The surface we are looking at belongs to bacterial ribosome-binding factor A. It is made of a short loop and the helices beside it, with positively charged lysines and arginines scattered among hydrophobic side chains. Our 86-residue minibinder covers it with a long loop and its third and fourth helices.

Here is the target: MTSRRTAKAAQAIRETVSSAILFGLKDPRVKNVTVLSVECSGDLRNAKVYVSVMGDAKTQSLTMHGLNSARGFLQSKVGDRLQTRYTPILKFVLDPSVKRSFETTQVLRELGDDTESVSPEEIEDEAND

And here is the starting binder: HSEEERRELLRRLEEEFRRRLGEEFEEWKRMFEEWMRKYGPNPDPPNFYGPNGDNWRMYVFFDFMDAIREGDAELARDFLEAFFAQ

Co-folded model of the target and the binder:
Amino acid sequence: MTSRRTAKAAQAIRETVSSAILFGLKDPRVKNVTVLSVECSGDLRNAKVYVSVMGDAKTQSLTMHGLNSARGFLQSKVGDRLQTRYTPILKFVLDPSVKRSFETTQVLRELGDDTESVSPEEIEDEAND
Amino acid sequence: HSEEERRELLRRLEEEFRRRLGEEFEEWKRMFEEWMRKYGPNPDPPNFYGPNGDNWRMYVFFDFMDAIREGDAELARDFLEAFFAQ
């Protein structure tokens, strides 16, 4: 994951996919997309593309359907750019806005020696707030 | 009672799409049906995009027809609205 080769491929995929979404994809369902990061497998045959979609749940659903429908088109653009032996198979993963429910929810009851930490880090995924 | 209502809603959504799309609907529906017959519920439809990205309408149409086949009237309505919202 962190090798220089996979890191360079991930960066190229991120740039290529971002550009292709912005300039090549005319699907009205696909809007307000930001490509956050890309994780390539070590053999460069697979790539997870983490995206953020601004909007309500309906907008996010429509946009993810549009991205998935365009997978072949986007993979073609990636293949043209990378010139690798294999074009990576793309998987789009919606990265919901992280809303720490513990920080929004009241801090647990105080017990004697309570530290002023907003709840410890949390990992719970939540839809757009 | 809700099953009959859902079937009627799905029918009306398909008829609305047919009416608004016009002559292309029957050809595109045949293409969808042949795709489903050959490949089953495959997650990747054919690549309809050309260099200019002009074929997004086919992808939205295929998603609409798949939502109709799955019985998801709310999703089908969303795709219909997206198709014609231009």

Every structure and every effect on binding here comes from computation, not from experiment. Each variant is made from the best design so far, which we call the parent.

We begin with Trp56Phe, in the binder's third helix, where the tryptophan lies against the target's Lys26, Asp27 and Pro28. Introducing it is predicted to lower binding sharply. No reliable bound arrangement emerges, so we can only infer that the smaller ring covers too little of that loop.

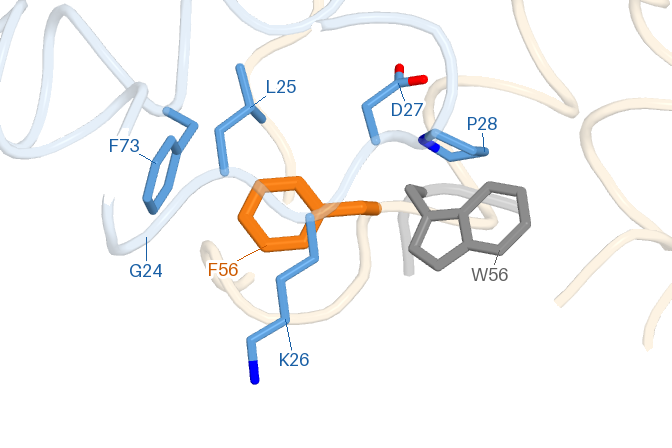
Trp56Phe near target Lys26, Asp27 and Pro28, with the old side chain in gray, the new one in orange and target residues in blue. These views use one predicted model apiece and draw its polar contacts as dashes; only those that persist from model to model count as bonds in the text.

One turn along, Val60Tyr replaces a valine resting on the target's Arg29. In the model, this seems to hurt binding badly. The binder can no longer be placed with confidence, perhaps because a tyrosine needs more room than this spot offers.

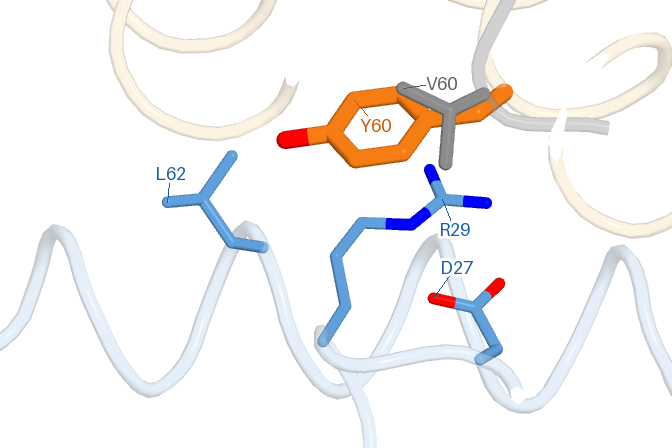
Val60Tyr, with target Asp27, Arg29 and Leu62.

In the fourth helix, Asp78Trp changes an aspartate that leans on the target's Lys58 and forms a salt bridge with it. Against the parent, the predicted outcome is a large loss. We get no trustworthy complex; the lost charge and the added bulk are both plausible causes.

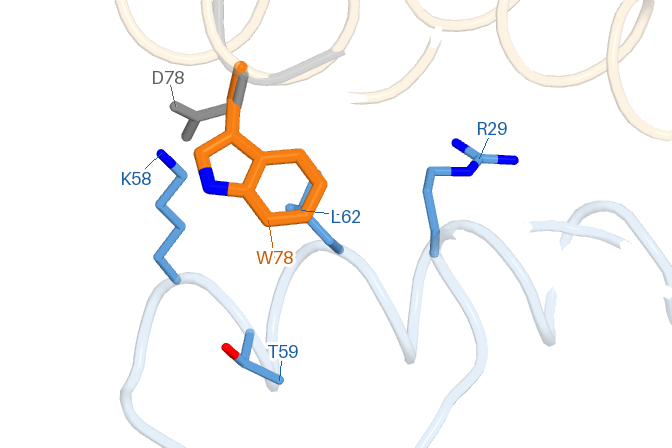
Asp78Trp laid onto the parent's pose, with target Arg29, Lys58, Thr59 and Leu62.

Next door, Phe79Leu alters a ring that touches the target's Arg29, Leu62 and His65. This mutation is expected to weaken binding greatly. The binder's position becomes uncertain, which suggests that leucine, though hydrophobic, cannot span those residues as a ring does.

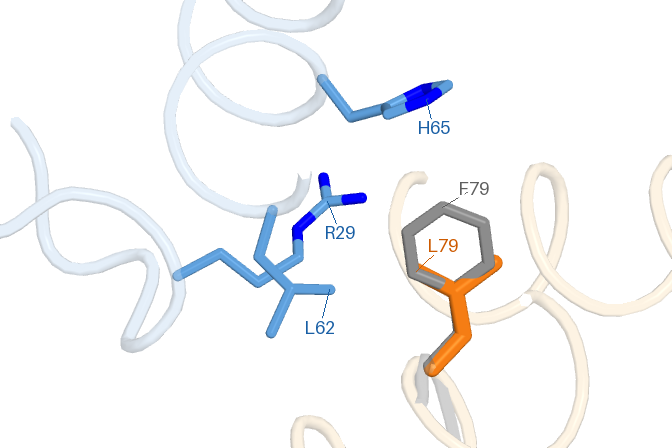
Phe79Leu laid onto the parent's pose, with target Arg29, Leu62 and His65.

Asp78Glu lengthens the acid paired with the target's Lys58 by one carbon. The computed verdict is that it seems to hurt binding. The glutamate touches target Lys58 and Leu62 but makes no salt bridge, so the placement of the charge probably matters as well as its sign.

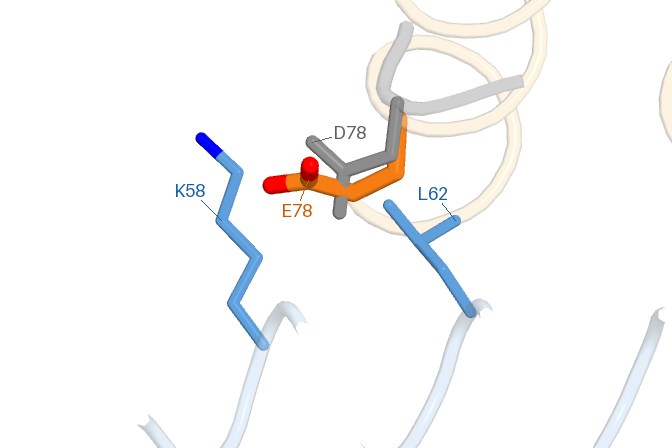
Asp78Glu, with target Lys58 and Leu62.

Back in the third helix, Tyr59Asn replaces a tyrosine lying on the target's Ser69. The predicted result is a gain, and this variant becomes the parent. The asparagine only grazes target Arg29 and Ser69, so no strong new contact explains it. A small, neutral amide may simply suit these polar surroundings better than a large ring.

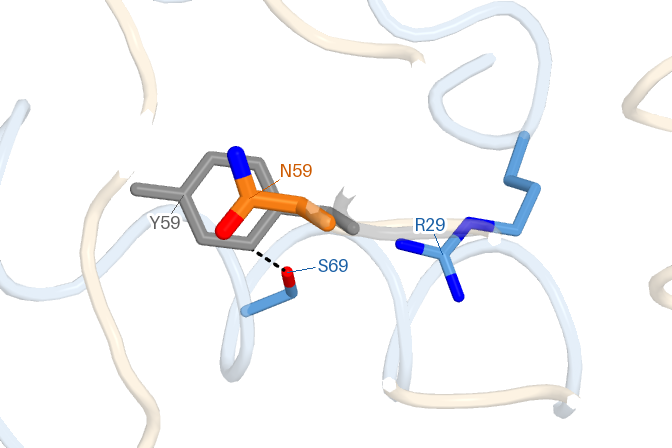
Tyr59Asn, with target Arg29 and Ser69.

In the binder's loop, Pro45His changes a proline that meets the target's Asn68. Introducing it leaves predicted binding about the same, and we keep the proline. The histidine finds no lasting partner, and the binder shifts. Its Asp54 reaches target Phe73, its Gln86 reaches target Pro28, and its Asn59 hydrogen-bonds to the backbone of target Ser69. Meanwhile, its Asp44 loses a salt bridge to target Arg71 and its Tyr49 leaves Phe73. These changes apparently cancel.

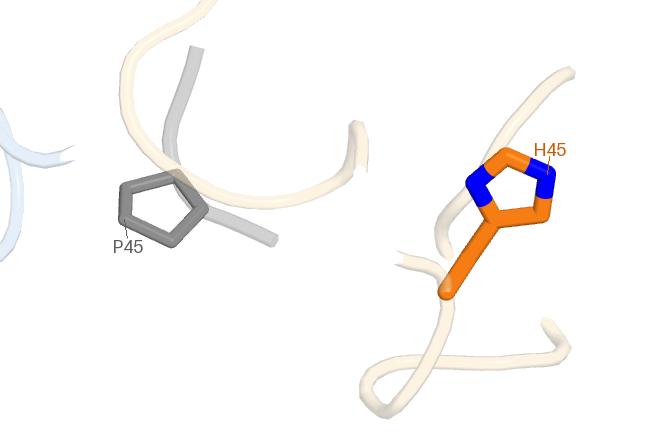
Pro45His, with the parent laid onto the new pose and no target residue near enough to draw.

Phe79Lys puts a charged chain where the ring meets target Arg29, Leu62 and His65. It seems to hurt modelled binding severely. No dependable complex is found; lysine presumably gives up the ring's packing while bringing a positive charge close to Arg29.

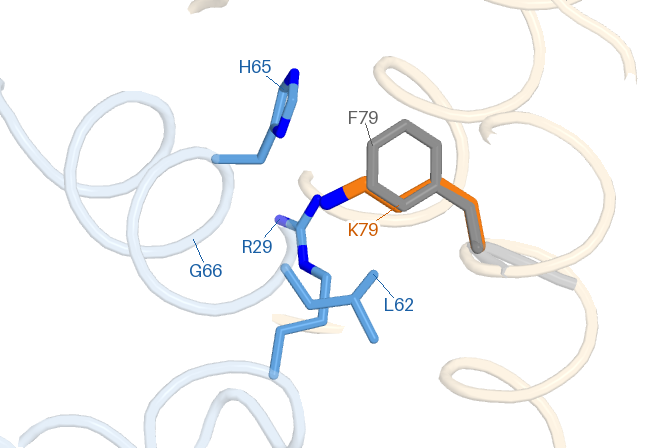
Phe79Lys laid onto the parent's pose, with target Arg29, Leu62, His65 and Gly66.

Asn59Asp turns the amide that brushes target Arg29 and Ser69 into an acid. Relative to the parent, the computed outcome is a heavy loss. The aspartate sits against Ser69, so contacts alone say little. Since the size hardly changes, the likely cost is a charge partly shielded from water, or repulsion from the binder's own Asp63.

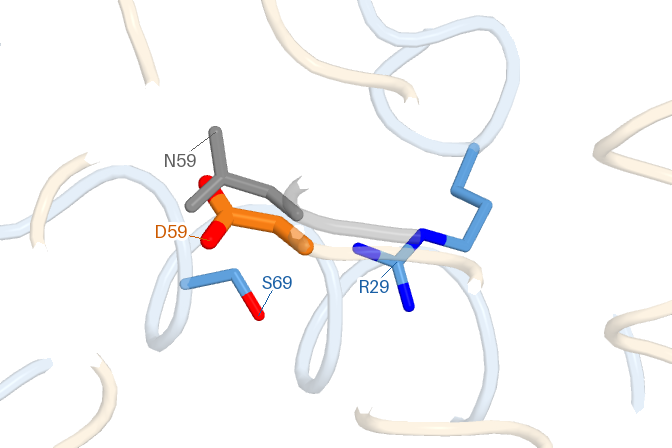
Asn59Asp, with target Arg29 and Ser69.

Val60Gln swaps the valine on target Arg29 for a longer, polar side chain. This is predicted to reduce binding steeply. The glutamine keeps that contact and hydrogen-bonds to target Asp27, and binder Gln86 reaches target Pro28. But binder Asp78 loses target Leu62, and binder Phe79 loses Arg29. The new hydrogen bond apparently cannot pay for the disturbed packing.

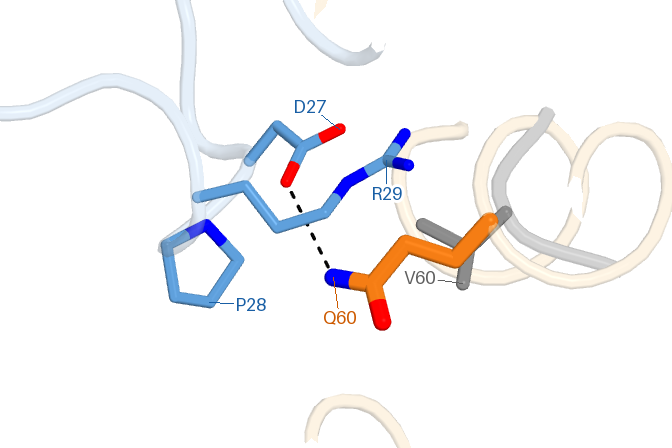
Val60Gln, with target Asp27, Pro28 and Arg29.

Phe79Trp enlarges the ring facing target Arg29, Leu62 and His65. It seems not to matter for predicted binding, so phenylalanine stays. Tryptophan keeps the same partners, supporting the idea that an aromatic face is what counts. Elsewhere, binder Asn59 gains a hydrogen bond to the backbone of target Ser69, while target Lys58 loses its packing with binder Asp78 and its salt bridge with binder Glu81.

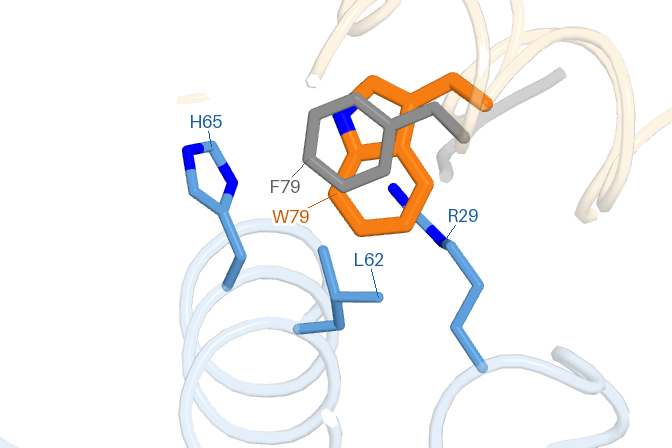
Phe79Trp, with target Arg29, Leu62 and His65.

Pro51His changes a loop proline whose backbone hydrogen-bonds to the target's Lys77. Compared with the parent, the modelled outcome is a gain, and we carry it forward. The backbone bond remains, and binder Tyr49 adds a hydrogen bond to target Ser69. The benefit may be indirect, with the loop settling better once the rigid proline is gone.

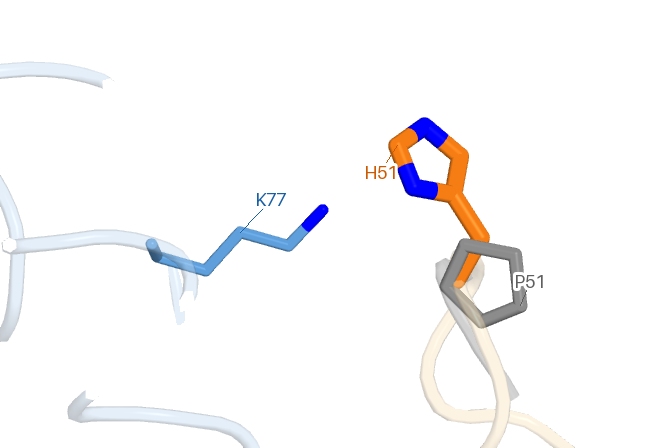
Pro51His, with target Lys77.

In the same loop, Asn47Glu replaces an asparagine nestled against target Gly72 and Phe73. Introducing it is expected to lower binding. The glutamate holds no stable contact. Binder Tyr49 stops packing against target Asp27, and both it and binder Asn59 lose hydrogen bonds to target Ser69, although Asn59 now rests against that serine. Asn47 probably helps seat the loop.

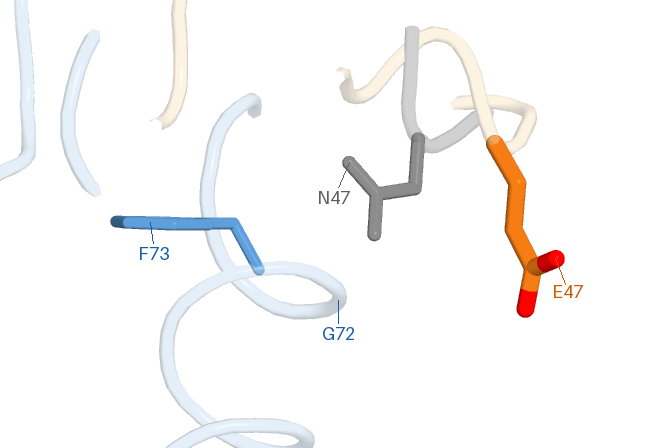
Asn47Glu, with target Gly72 and Phe73.

His51Asn revisits the residue whose backbone bonds to target Lys77. By the computation, it seems to make little difference, and histidine stays. Asparagine makes the same bond, which fits the idea that the earlier gain comes from removing proline.

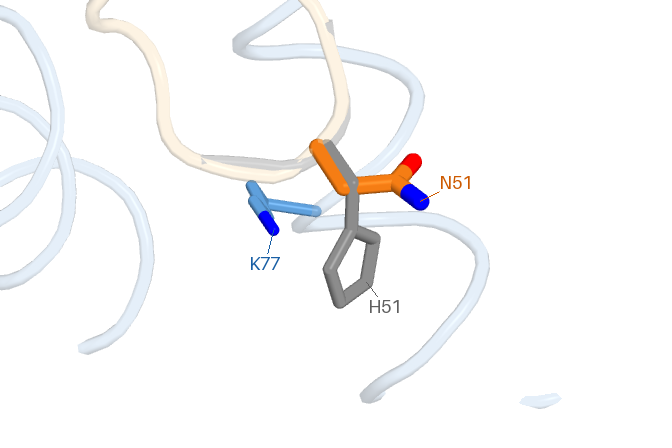
His51Asn, with target Lys77.

Val60Thr exchanges a methyl for a hydroxyl on the valine touching target Arg29. The predicted outcome is a large loss. Threonine touches Arg29 and hydrogen-bonds to it, and binder Gly50 gains a backbone bond with target Ser69. Yet the binder's Pro45, Asn47 and Tyr49 lose their packing on target Ser69, Phe73 and Leu25, respectively. Even at valine's size, a polar group appears to unsettle the interface.

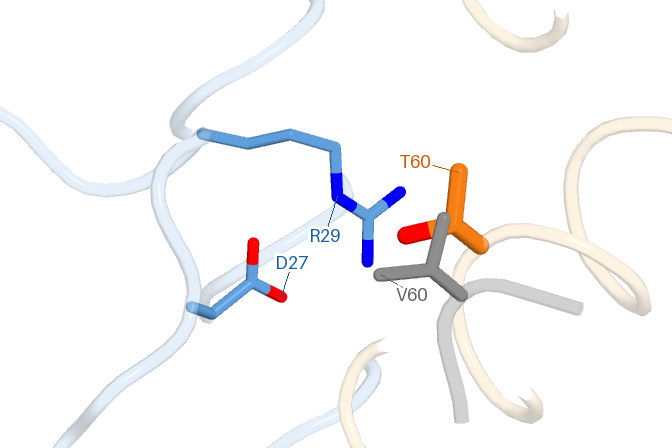
Val60Thr, with target Asp27 and Arg29.

Asp54Phe replaces a loop aspartate lying against target Lys26. This mutation is computed to lower binding greatly. The ring settles on target Leu25, Ala70 and Phe73, and the binder shifts. Its Asn47 gains a hydrogen bond to the Phe73 backbone and its Asn59 rests on target Ser69, but its Tyr49 loses hold of target Leu25 and Asp27. The new ring likely competes for a patch that Tyr49 already fills.

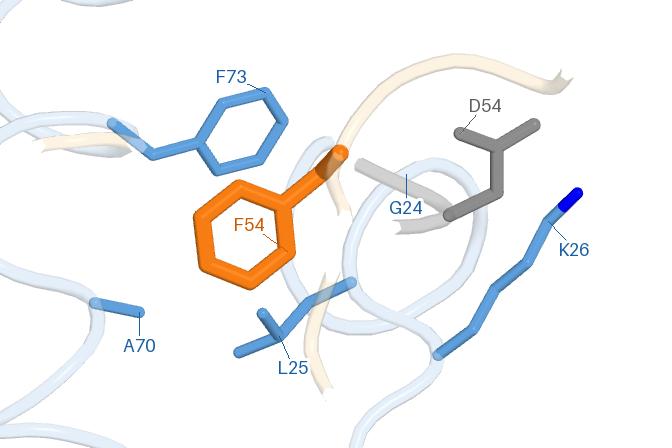
Asp54Phe, with target Leu25, Lys26, Ala70 and Phe73.

In the fourth helix, Glu81Ala removes an acid that forms a salt bridge with target Lys58. This seems not to matter for modelled binding, and the parent stands. Alanine makes no persistent contact, so that bridge looks dispensable, perhaps because binder Asp78 already pairs with the lysine.

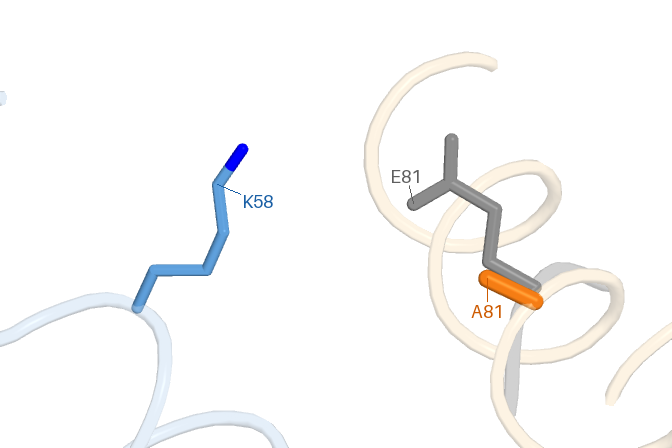
Glu81Ala, with target Lys58.

Asp54Gln puts a neutral amide in place of the loop aspartate on target Lys26. Against the parent, the prediction is a wash, and aspartate stays. Glutamine touches the same lysine, suggesting that this contact does not need a negative charge.

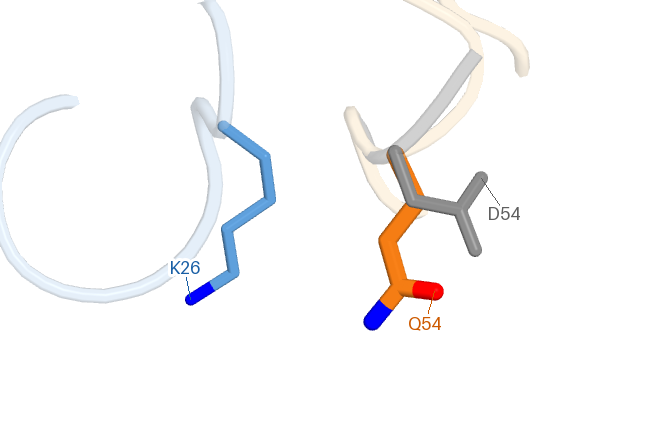
Asp54Gln, with target Lys26.

The best design, then, is Tyr59Asn+Pro51His. It is predicted to bind far better than the starting binder, and its interface is modelled with confidence.

Its sequence is: HSEEERRELLRRLEEEFRRRLGEEFEEWKRMFEEWMRKYGPNPDPPNFYGHNGDNWRMNVFFDFMDAIREGDAELARDFLEAFFAQ

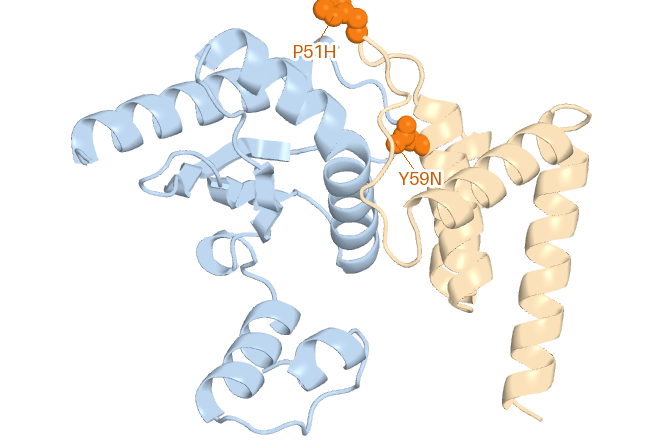
The final complex, with the target in pale blue, the binder in pale orange and the side chains changed by Tyr59Asn+Pro51His as orange spheres.

So what does this target want? The predictions favor tryptophan at binder position 56, over the target's Lys26 to Pro28, and an aromatic ring at 79, against its Arg29, Leu62 and His65. At binder position 60 they favor compact, nonpolar valine, and at 59 a small, neutral amide, which in the final model hydrogen-bonds to target Ser69. Aspartate at 78 is the preferred partner for target Lys58, while the acid at 81 appears optional. Binder Asp44 and Asp63 also form salt bridges, to target Arg71 and Arg29, though no variant tests them.

In the binder's loop, the predictions favor asparagine at 47, histidine or asparagine over proline at 51, aspartate or glutamine at 54, and leaving Tyr49 undisturbed on target Leu25, Ala70 and Phe73. They argue against shrinking the aromatic anchors at 56 and 79, adding bulk or polarity at 60, placing an acid at 47 or 59, lengthening the side chain at 78, or crowding Tyr49 with a ring at 54.